Reshaping a nanobody interface with basic blue protein

How does a binder grip a surface made largely of loops, with few charged groups to pair with? This site on basic blue protein offers two isoleucines, a proline, a tyrosine and an alanine for nonpolar packing, interspersed with polar side chains and backbone groups. A partner has to cover the greasy parts without stranding the polar ones. Every structure and outcome described here comes from computation, and none rests on a binding measurement.

Target sequence: MARQAQGGCSASQATTVAATLLVLLFLRFHSTEATSTFTVGDTSGWTYNIQSWTNGKQFKAGDTLIFNYDASIHNVAVVDGNNYQSCRASPTSKSFSSGKDQIKLSKGRNYFICSIPGHCEAGLKLAVDAS

Starting nanobody (VHH) sequence: DVQLVESGGGLVQAGGSLRLSCAASGFTFSSYIMYWGRQAPGKGREWVSFISSNGGMTAYASSVKGRFTISRDNAKNTLYLQMNNLKPEDTALYYCAKAASPRGSGPASWGQGTQVTVSS

Structure prediction before any mutation:
């Protein structure tokens, strides 16, 4: 919640360096917007044909995605756009296999695939724009 | 014990077609995701196609998508690969494989393979 300072604003004539800066402070920090956490696929989790789960959602940098899945059959690799399109993770791709991964979104396009053979091609891939 | 026996390979000219079969025994075939893979001379084995246990979901490596079709007949415990518009680069030993677990975790148990040779 950001905020909300309700009530009167300070008078513009008097410059009080102390107190209020309440208004000036509003210009420097203030609304640290709360980040949100999303469970990918909701109750179905990280599974095939997952992209439609994003419909109607807005993501921001710093939001967290939770990937729930059976770790014996899936993983999560963070990839770039080329590797997302080709469904290939490189040896240097950051990869997760815990079955409940929490991954923070960077500003811009974020791409995730399952790198188990065939899974990404079967729709176990997700692209998310975070503003 | 898991047994996977491929057949249907052979020599074919570029542009031609072949249909591979894989006879499965020693496990509950209808419960497992199945794969086709291939190994060209001097290269590592690569996956080619995958099919879910009930046949409702399939996927293909980009090099074969649009040309190859995987299917299965769970009543006959048989996996198939229809290969159309074959190219010389499809020349390889083709293997079927049972996934490591019923819902998938990649191919783990492999057959002996059947040779496909595509001449230009």
């Amino acid at each position: 919640m950001a905020r909300q300072a309700q009530g009167g604003c300070s008078a513009s004539q008097a410059t009080t360096v102390a107190a209020t800066l309440l208004v000036l402070l509003f210009l420097r920090f203030h609304s640290t917007e709360a980040t949100s956490t999303f469970t990918v696929g909701d109750t179905s989790g990280w599974t095939y044909n997952i992209q439609s789960w994003t419909n109607g959602k807005q993501f921001k940098a710093g939001d967290t995605l939770i990937f729930n899945y059976d770790a014996s059959i899936h993983n999560v690799a963070v990839v770039d756009g080329n590797n997302y399109q080709s469904c290939r993770a490189s040896p240097t791709s950051k990869s997760f296999s815990s079955g409940k991964d929490q991954i923070k979104l960077s500003k811009g396009r974020n791409y995730f695939i399952c790198s188990i053979p065939g899974h990404c091609e079967a729709g176990l891939k997700l692209a998310v724009d975070a503003s | 014990d898991v047994q996977l026996v491929e057949s249907g390979g052979g020599l074919v000219q570029a542009g031609g077609s072949l249909r591979l079969s894989c006879a499965a025994s020693g496990f509950t075939f209808s419960s497992y995701i199945m794969y086709w893979g291939r190994q060209a001379p001097g290269k590592g084995r690569e996956w080619v196609s995958f099919i879910s246990s009930n046949g409702g979901m399939t996927a293909y490596a980009s090099s074969v998508k649009g040309r190859f079709t995987i299917s299965r007949d769970n009543a006959k415990n048989t996996l198939y690969l229809q290969m159309n518009n074959l190219k010389p680069e499809d020349t390889a030993l083709y293997y079927c494989a049972k996934a490591a677990s019923p819902r998938g975790s990649g191919p783990a148990s492999w057959g002996q393979g059947t040779q496909v040779t595509v001449s230009s």

Residues are numbered sequentially along each chain, not by an antibody scheme. At the start, the nanobody's Y35, W47, F50, M57, A59 and P107 together cover target residues Y48, P117, G118, E121 and A122. In the CDR3 loop, R103 and S105 lie against target I73, and R103 forms a salt bridge with target D70. Each mutant is made from, and compared with, the best design so far, called the incumbent.

1. M57→Y, in CDR2, is predicted to impair binding. The methionine rests against target Y48 and A122, whereas the tyrosine mutant cannot be placed reliably on the target. A flexible, unbranched side chain may adapt to these two neighbours in a way that a rigid ring cannot. M57 stays.

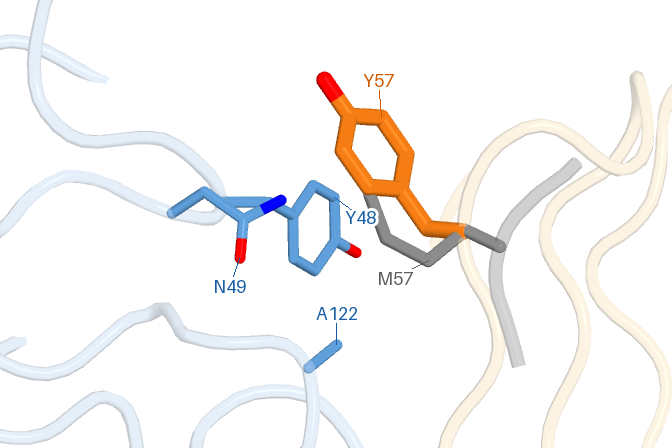
Nanobody M57→Y is shown with the old side chain in gray, the new one in orange and target Y48, N49 and A122 in blue. Only one of the repeated predictions is pictured each time, with dashes for its possible hydrogen bonds; the discussion ignores those that don't recur across predictions.

2. Y35→W, in CDR1, is predicted to be severely damaging. The tyrosine does two jobs, packing against target P117 and hydrogen bonding to its backbone. With tryptophan, no dependable binding geometry emerges. The larger indole lacks the hydroxyl and probably cannot put its own donor in the same place, so Y35 is retained.

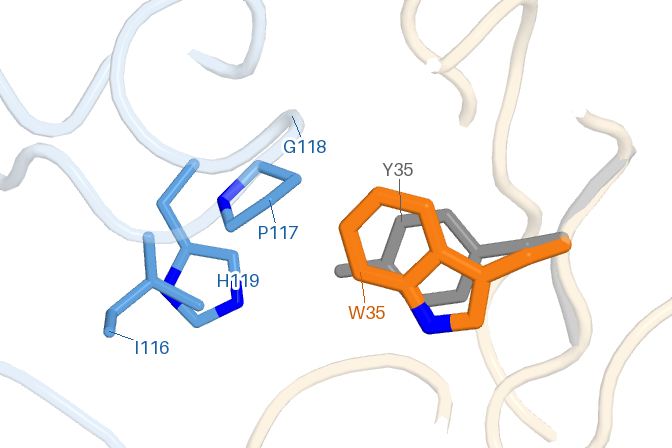
Nanobody Y35→W is shown beside target I116, P117, G118 and H119.

3. S105→K, in CDR3, is predicted to be tolerated, with essentially no change in binding. The serine contacts target I73, while the lysine lies against target S72 instead, and nanobody F50 loses its contact with target G118. Lysine is long but slender and flexible, which may let it find room to one side. With no gain, the incumbent keeps S105.

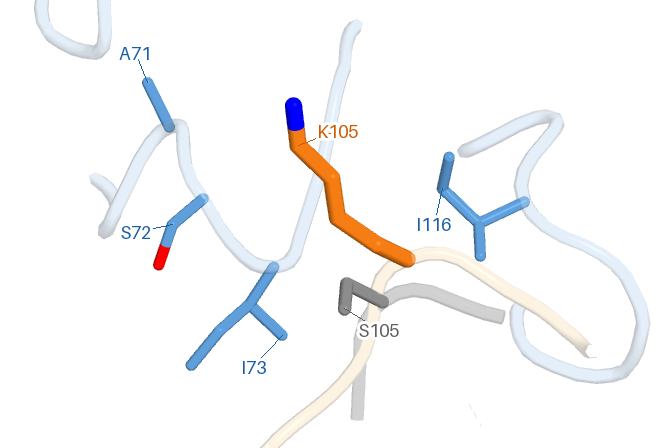
Nanobody S105→K appears with target A71, S72, I73 and I116.

4. With S105→Y, predicted affinity is lower. Where the serine sits against target I73, the tyrosine has no contacts that can be trusted, because the modelled complex is uncertain. An aromatic ring can pack well on isoleucine, but here it may be harder to steer aside than a lysine chain. The mutation is dropped.

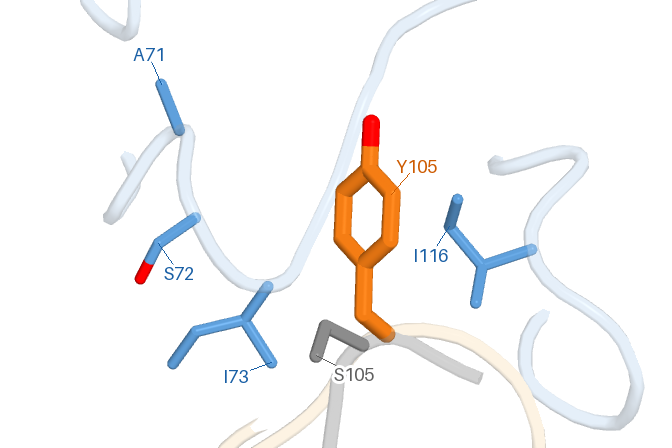
Nanobody S105→Y is drawn near target A71, S72, I73 and I116.

5. G104→R, one step back along CDR3, is predicted to be damaging. The glycine only grazes target S72 and I73, and the arginine mutant has no well-defined position on the target. Sparse contact does not imply spare room: glycine also permits backbone angles that other residues resist, and the loop may rely on them. G104 remains.

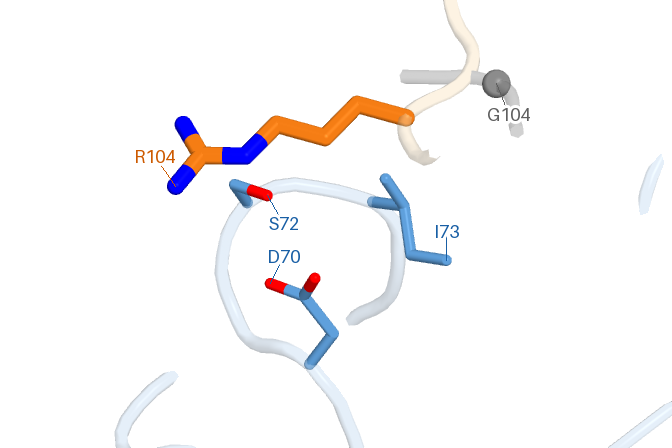
Nanobody G104→R is shown with target D70, S72 and I73.

6. S105→I is predicted to impair binding. It replaces a small polar neighbour of target I73 with a hydrophobic one, yet no credible bound arrangement results. Isoleucine branches right beside the backbone, so shape and loop freedom may count for more here than greasiness. The incumbent is unchanged.

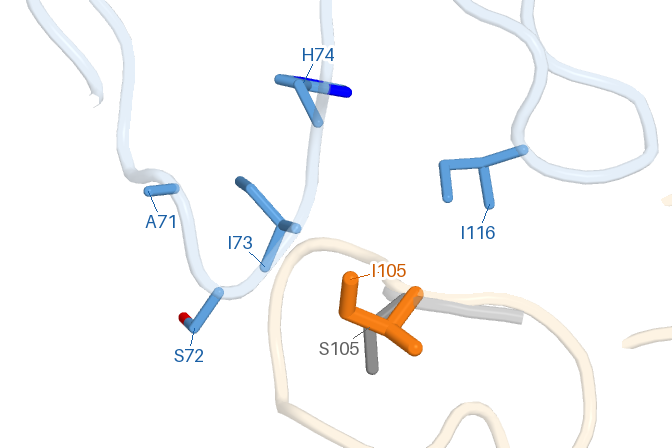
Nanobody S105→I appears alongside target S72, I73, H74 and I116.

7. Predicted affinity is lower for G106→V, also in CDR3. This glycine makes only glancing contact with target I116 and P117, and the valine mutant's placement is too doubtful to interpret. A branched side chain might crowd the interface or stiffen the loop just ahead of nanobody P107. The glycine is kept.

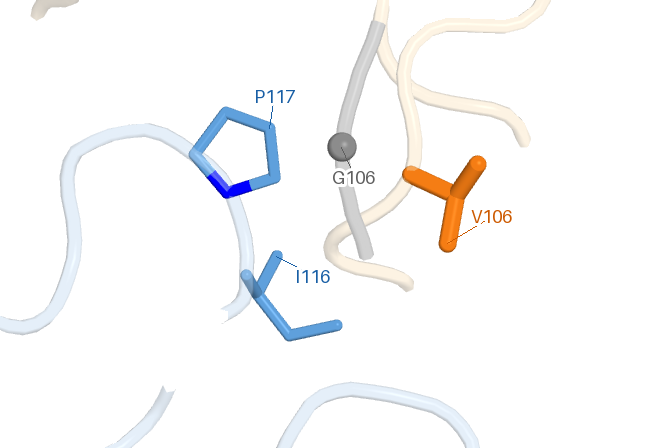
Nanobody G106→V is drawn next to target I116 and P117.

8. F50→Y, in CDR2, is predicted to impair binding severely. The phenylalanine nestles against target Y48, G118 and A122, and adding a single hydroxyl leaves the complex without a reliable model. A plausible reason is that the ring's tip has neither space nor a partner for a polar group, which is costly to remove from water. F50 stays.

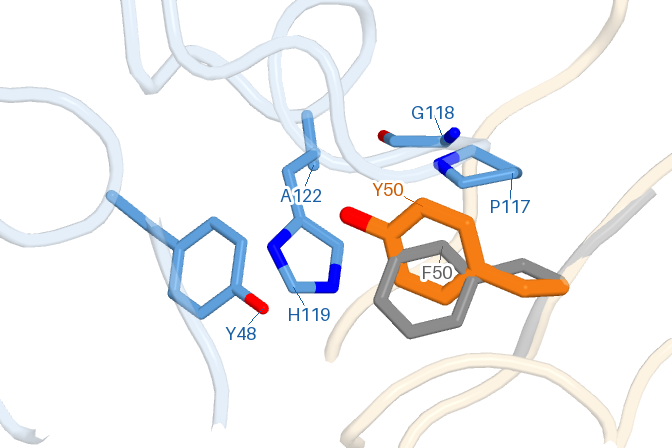
Nanobody F50→Y is shown among target Y48, P117, G118, H119 and A122.

9. G104→T is predicted to be damaging. The glycine's light contact with target S72 and I73 gives way to an uncertain binding mode. Threonine is neutral and much smaller than arginine, so their shared result points toward the loss of glycine itself as the cause. The starting design is still the incumbent.

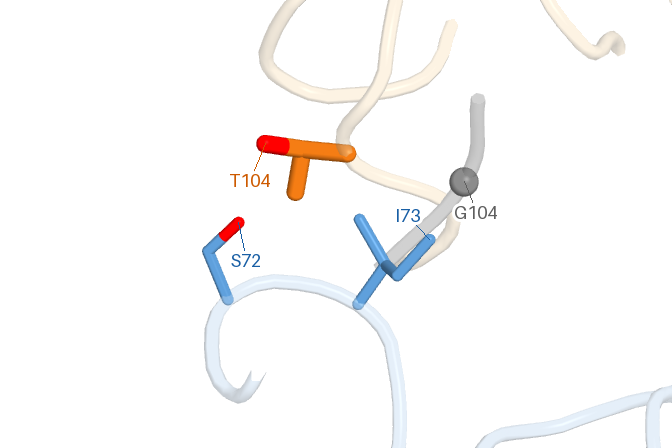
Nanobody G104→T appears with target S72 and I73.

10. S105→G is predicted to improve binding. The serine packs against target I73, whereas the glycine brushes lightly past target I73, I116 and H119. Such faint contacts do not explain the gain on their own. Removing the side chain may let CDR3 relax and follow the target surface more closely. This mutant becomes the incumbent.

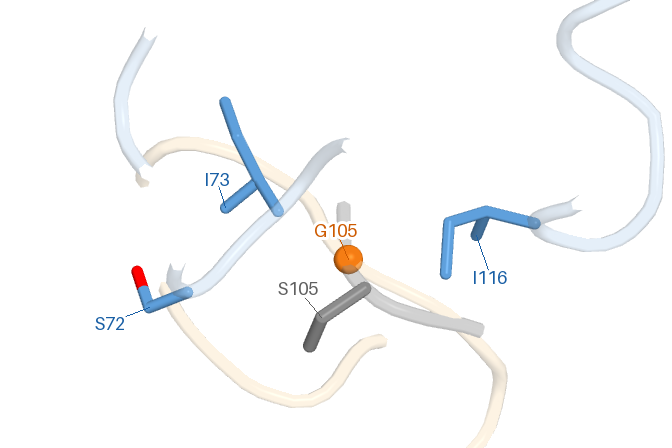
Nanobody S105→G is drawn beside target S72, I73 and I116.

11. For G105→L, predicted affinity is much lower. The glycine skims target I73, I116 and H119, but the leucine mutant cannot be positioned with confidence. Taken with tyrosine and isoleucine, this suggests that bulky hydrophobic groups fit poorly here, even with two target isoleucines nearby. G105 is retained.

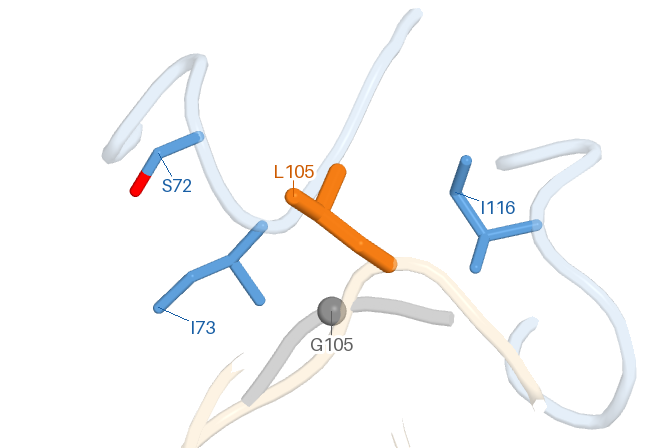
Nanobody G105→L is shown near target S72, I73 and I116.

12. G104→W is predicted to be strongly damaging. In the incumbent, the glycine just reaches target I73; with tryptophan, the bound arrangement is unresolved. Charged, small polar and aromatic replacements have now all fared worse, consistent with a turn that needs glycine's flexibility or its minimal volume. The mutant is set aside.

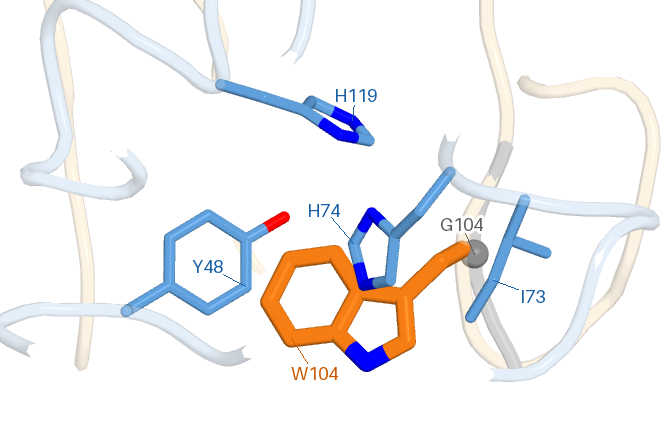
Nanobody G104→W appears among target Y48, I73, H74 and H119.

13. R103→V, in CDR3, is predicted to be advantageous. The arginine makes a salt bridge with target D70, hydrogen bonds to target S72 and leans on target I73. Valine gives these up, but its backbone hydrogen bonds to target Y48, and nanobody G105 gains a backbone-to-backbone hydrogen bond with target I73. Surface salt bridges often yield little once desolvation and side-chain ordering are paid for, and the compact valine may let the loop settle more favorably. V103 is carried forward with G105.

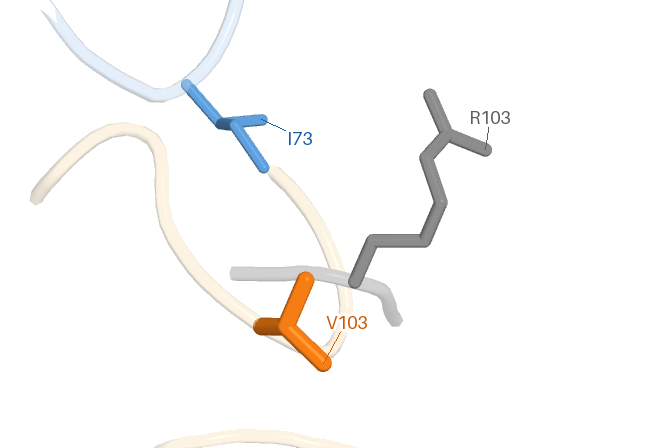
Nanobody R103→V is drawn with target I73.

14. G106→I is predicted to impair binding. The glycine scarcely meets target I116 and H119, and the isoleucine does establish packing with I116. However, nanobody G105 loses its backbone bond to target I73, and nanobody P107 loses contact with target P117. The local gain appears to displace the neighbouring loop, which could also account for the valine result at this position. G106 stays.

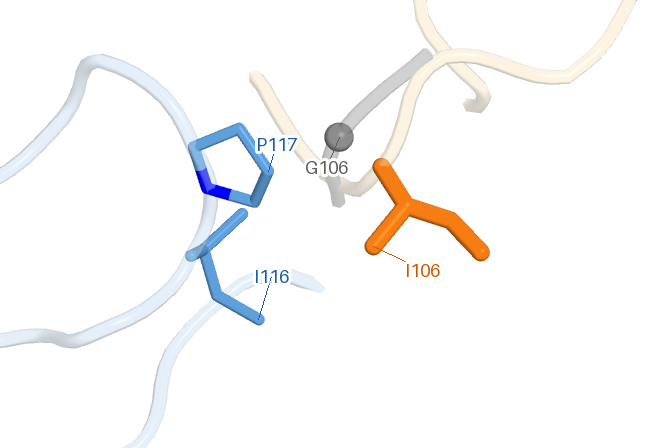
Nanobody G106→I is shown beside target I116 and P117.

15. With I33→L, in CDR1, predicted affinity is higher. Both isomers make only marginal contact with target Y48, and the differences appear in CDR3. Nanobody S101 and V103 now pack against target I73, while the G105 backbone exchanges its hydrogen bond with I73 for one with target H119. Moving the side chain's branch point may act indirectly, by altering how CDR3 is supported. L33 joins the incumbent.

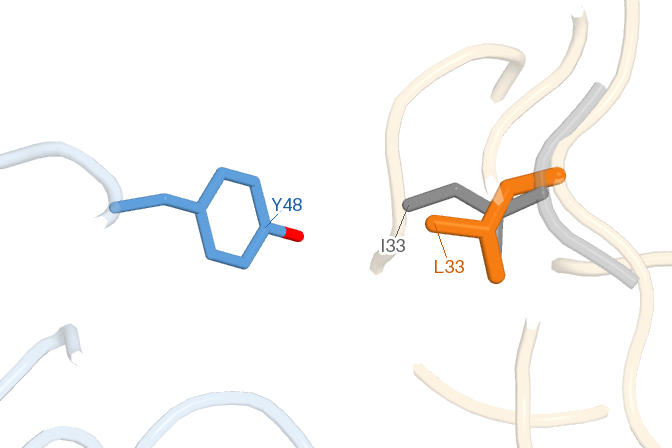
Nanobody I33→L appears next to target Y48.

16. M57→V is predicted to be highly damaging. Methionine spans target Y48 and A122, but the shorter valine reaches only Y48. Nanobody F50 gains contact with target Y48, and the backbone bond of nanobody G105 switches from target H119 back to target I73. Together with the tyrosine result, this suggests that position 57 needs both reach and flexibility. The methionine is kept.

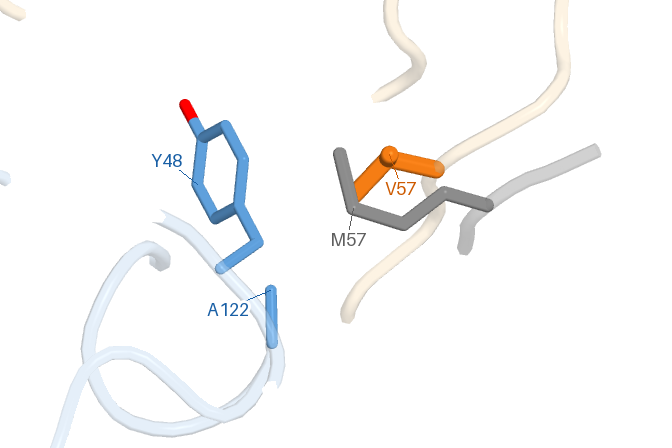
Nanobody M57→V is drawn with target Y48 and A122.

The best design overall is mutant 15, which combines I33→L, R103→V and S105→G. Its predicted affinity is much higher than that of the starting nanobody, and its interface is modelled with confidence.

Final nanobody sequence: DVQLVESGGGLVQAGGSLRLSCAASGFTFSSYLMYWGRQAPGKGREWVSFISSNGGMTAYASSVKGRFTISRDNAKNTLYLQMNNLKPEDTALYYCAKAASPVGGGPASWGQGTQVTVSS

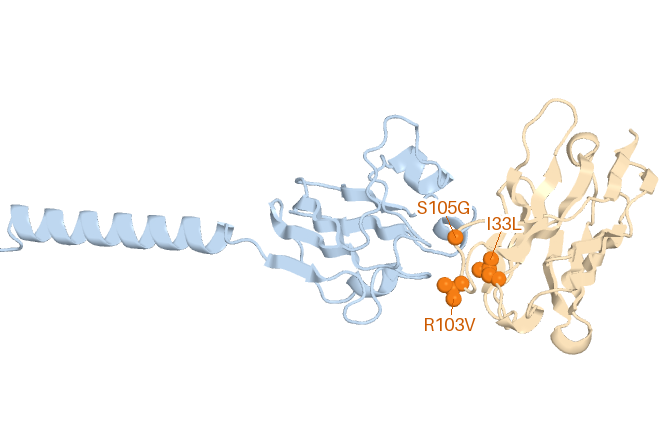
The whole final complex is shown with the target in pale blue, the nanobody in pale orange and the side chains that differ from the start as orange spheres.

Against this target, the predictions favor close, largely nonpolar packing over the stretch from P117 to A122. Nanobody Y35 hydrogen bonds to the backbone of target P117 and packs against that proline, as do nanobody W47 and P107. Nanobody F50 covers target G118, H119 and A122, while the long, pliable M57 links target Y48 and A122. Nanobody W47 and A59 also contact target E121, although they, like P107, are not varied here. Even related replacements are strongly disfavored in this region: tryptophan at 35, tyrosine at 50 and valine at 57.

Around target I73, the predictions favor a compact CDR3 that makes its hydrogen bonds through the backbone, to target Y48 and H119. In the nanobody, that means valine over arginine at 103 despite the lost salt bridge, glycines at 104, 105 and 106, and leucine at 33, which seems to help S101 and V103 meet target I73. Bulky or branched side chains in the glycine run are best avoided, since any packing they add may cost the fit of the surrounding loop.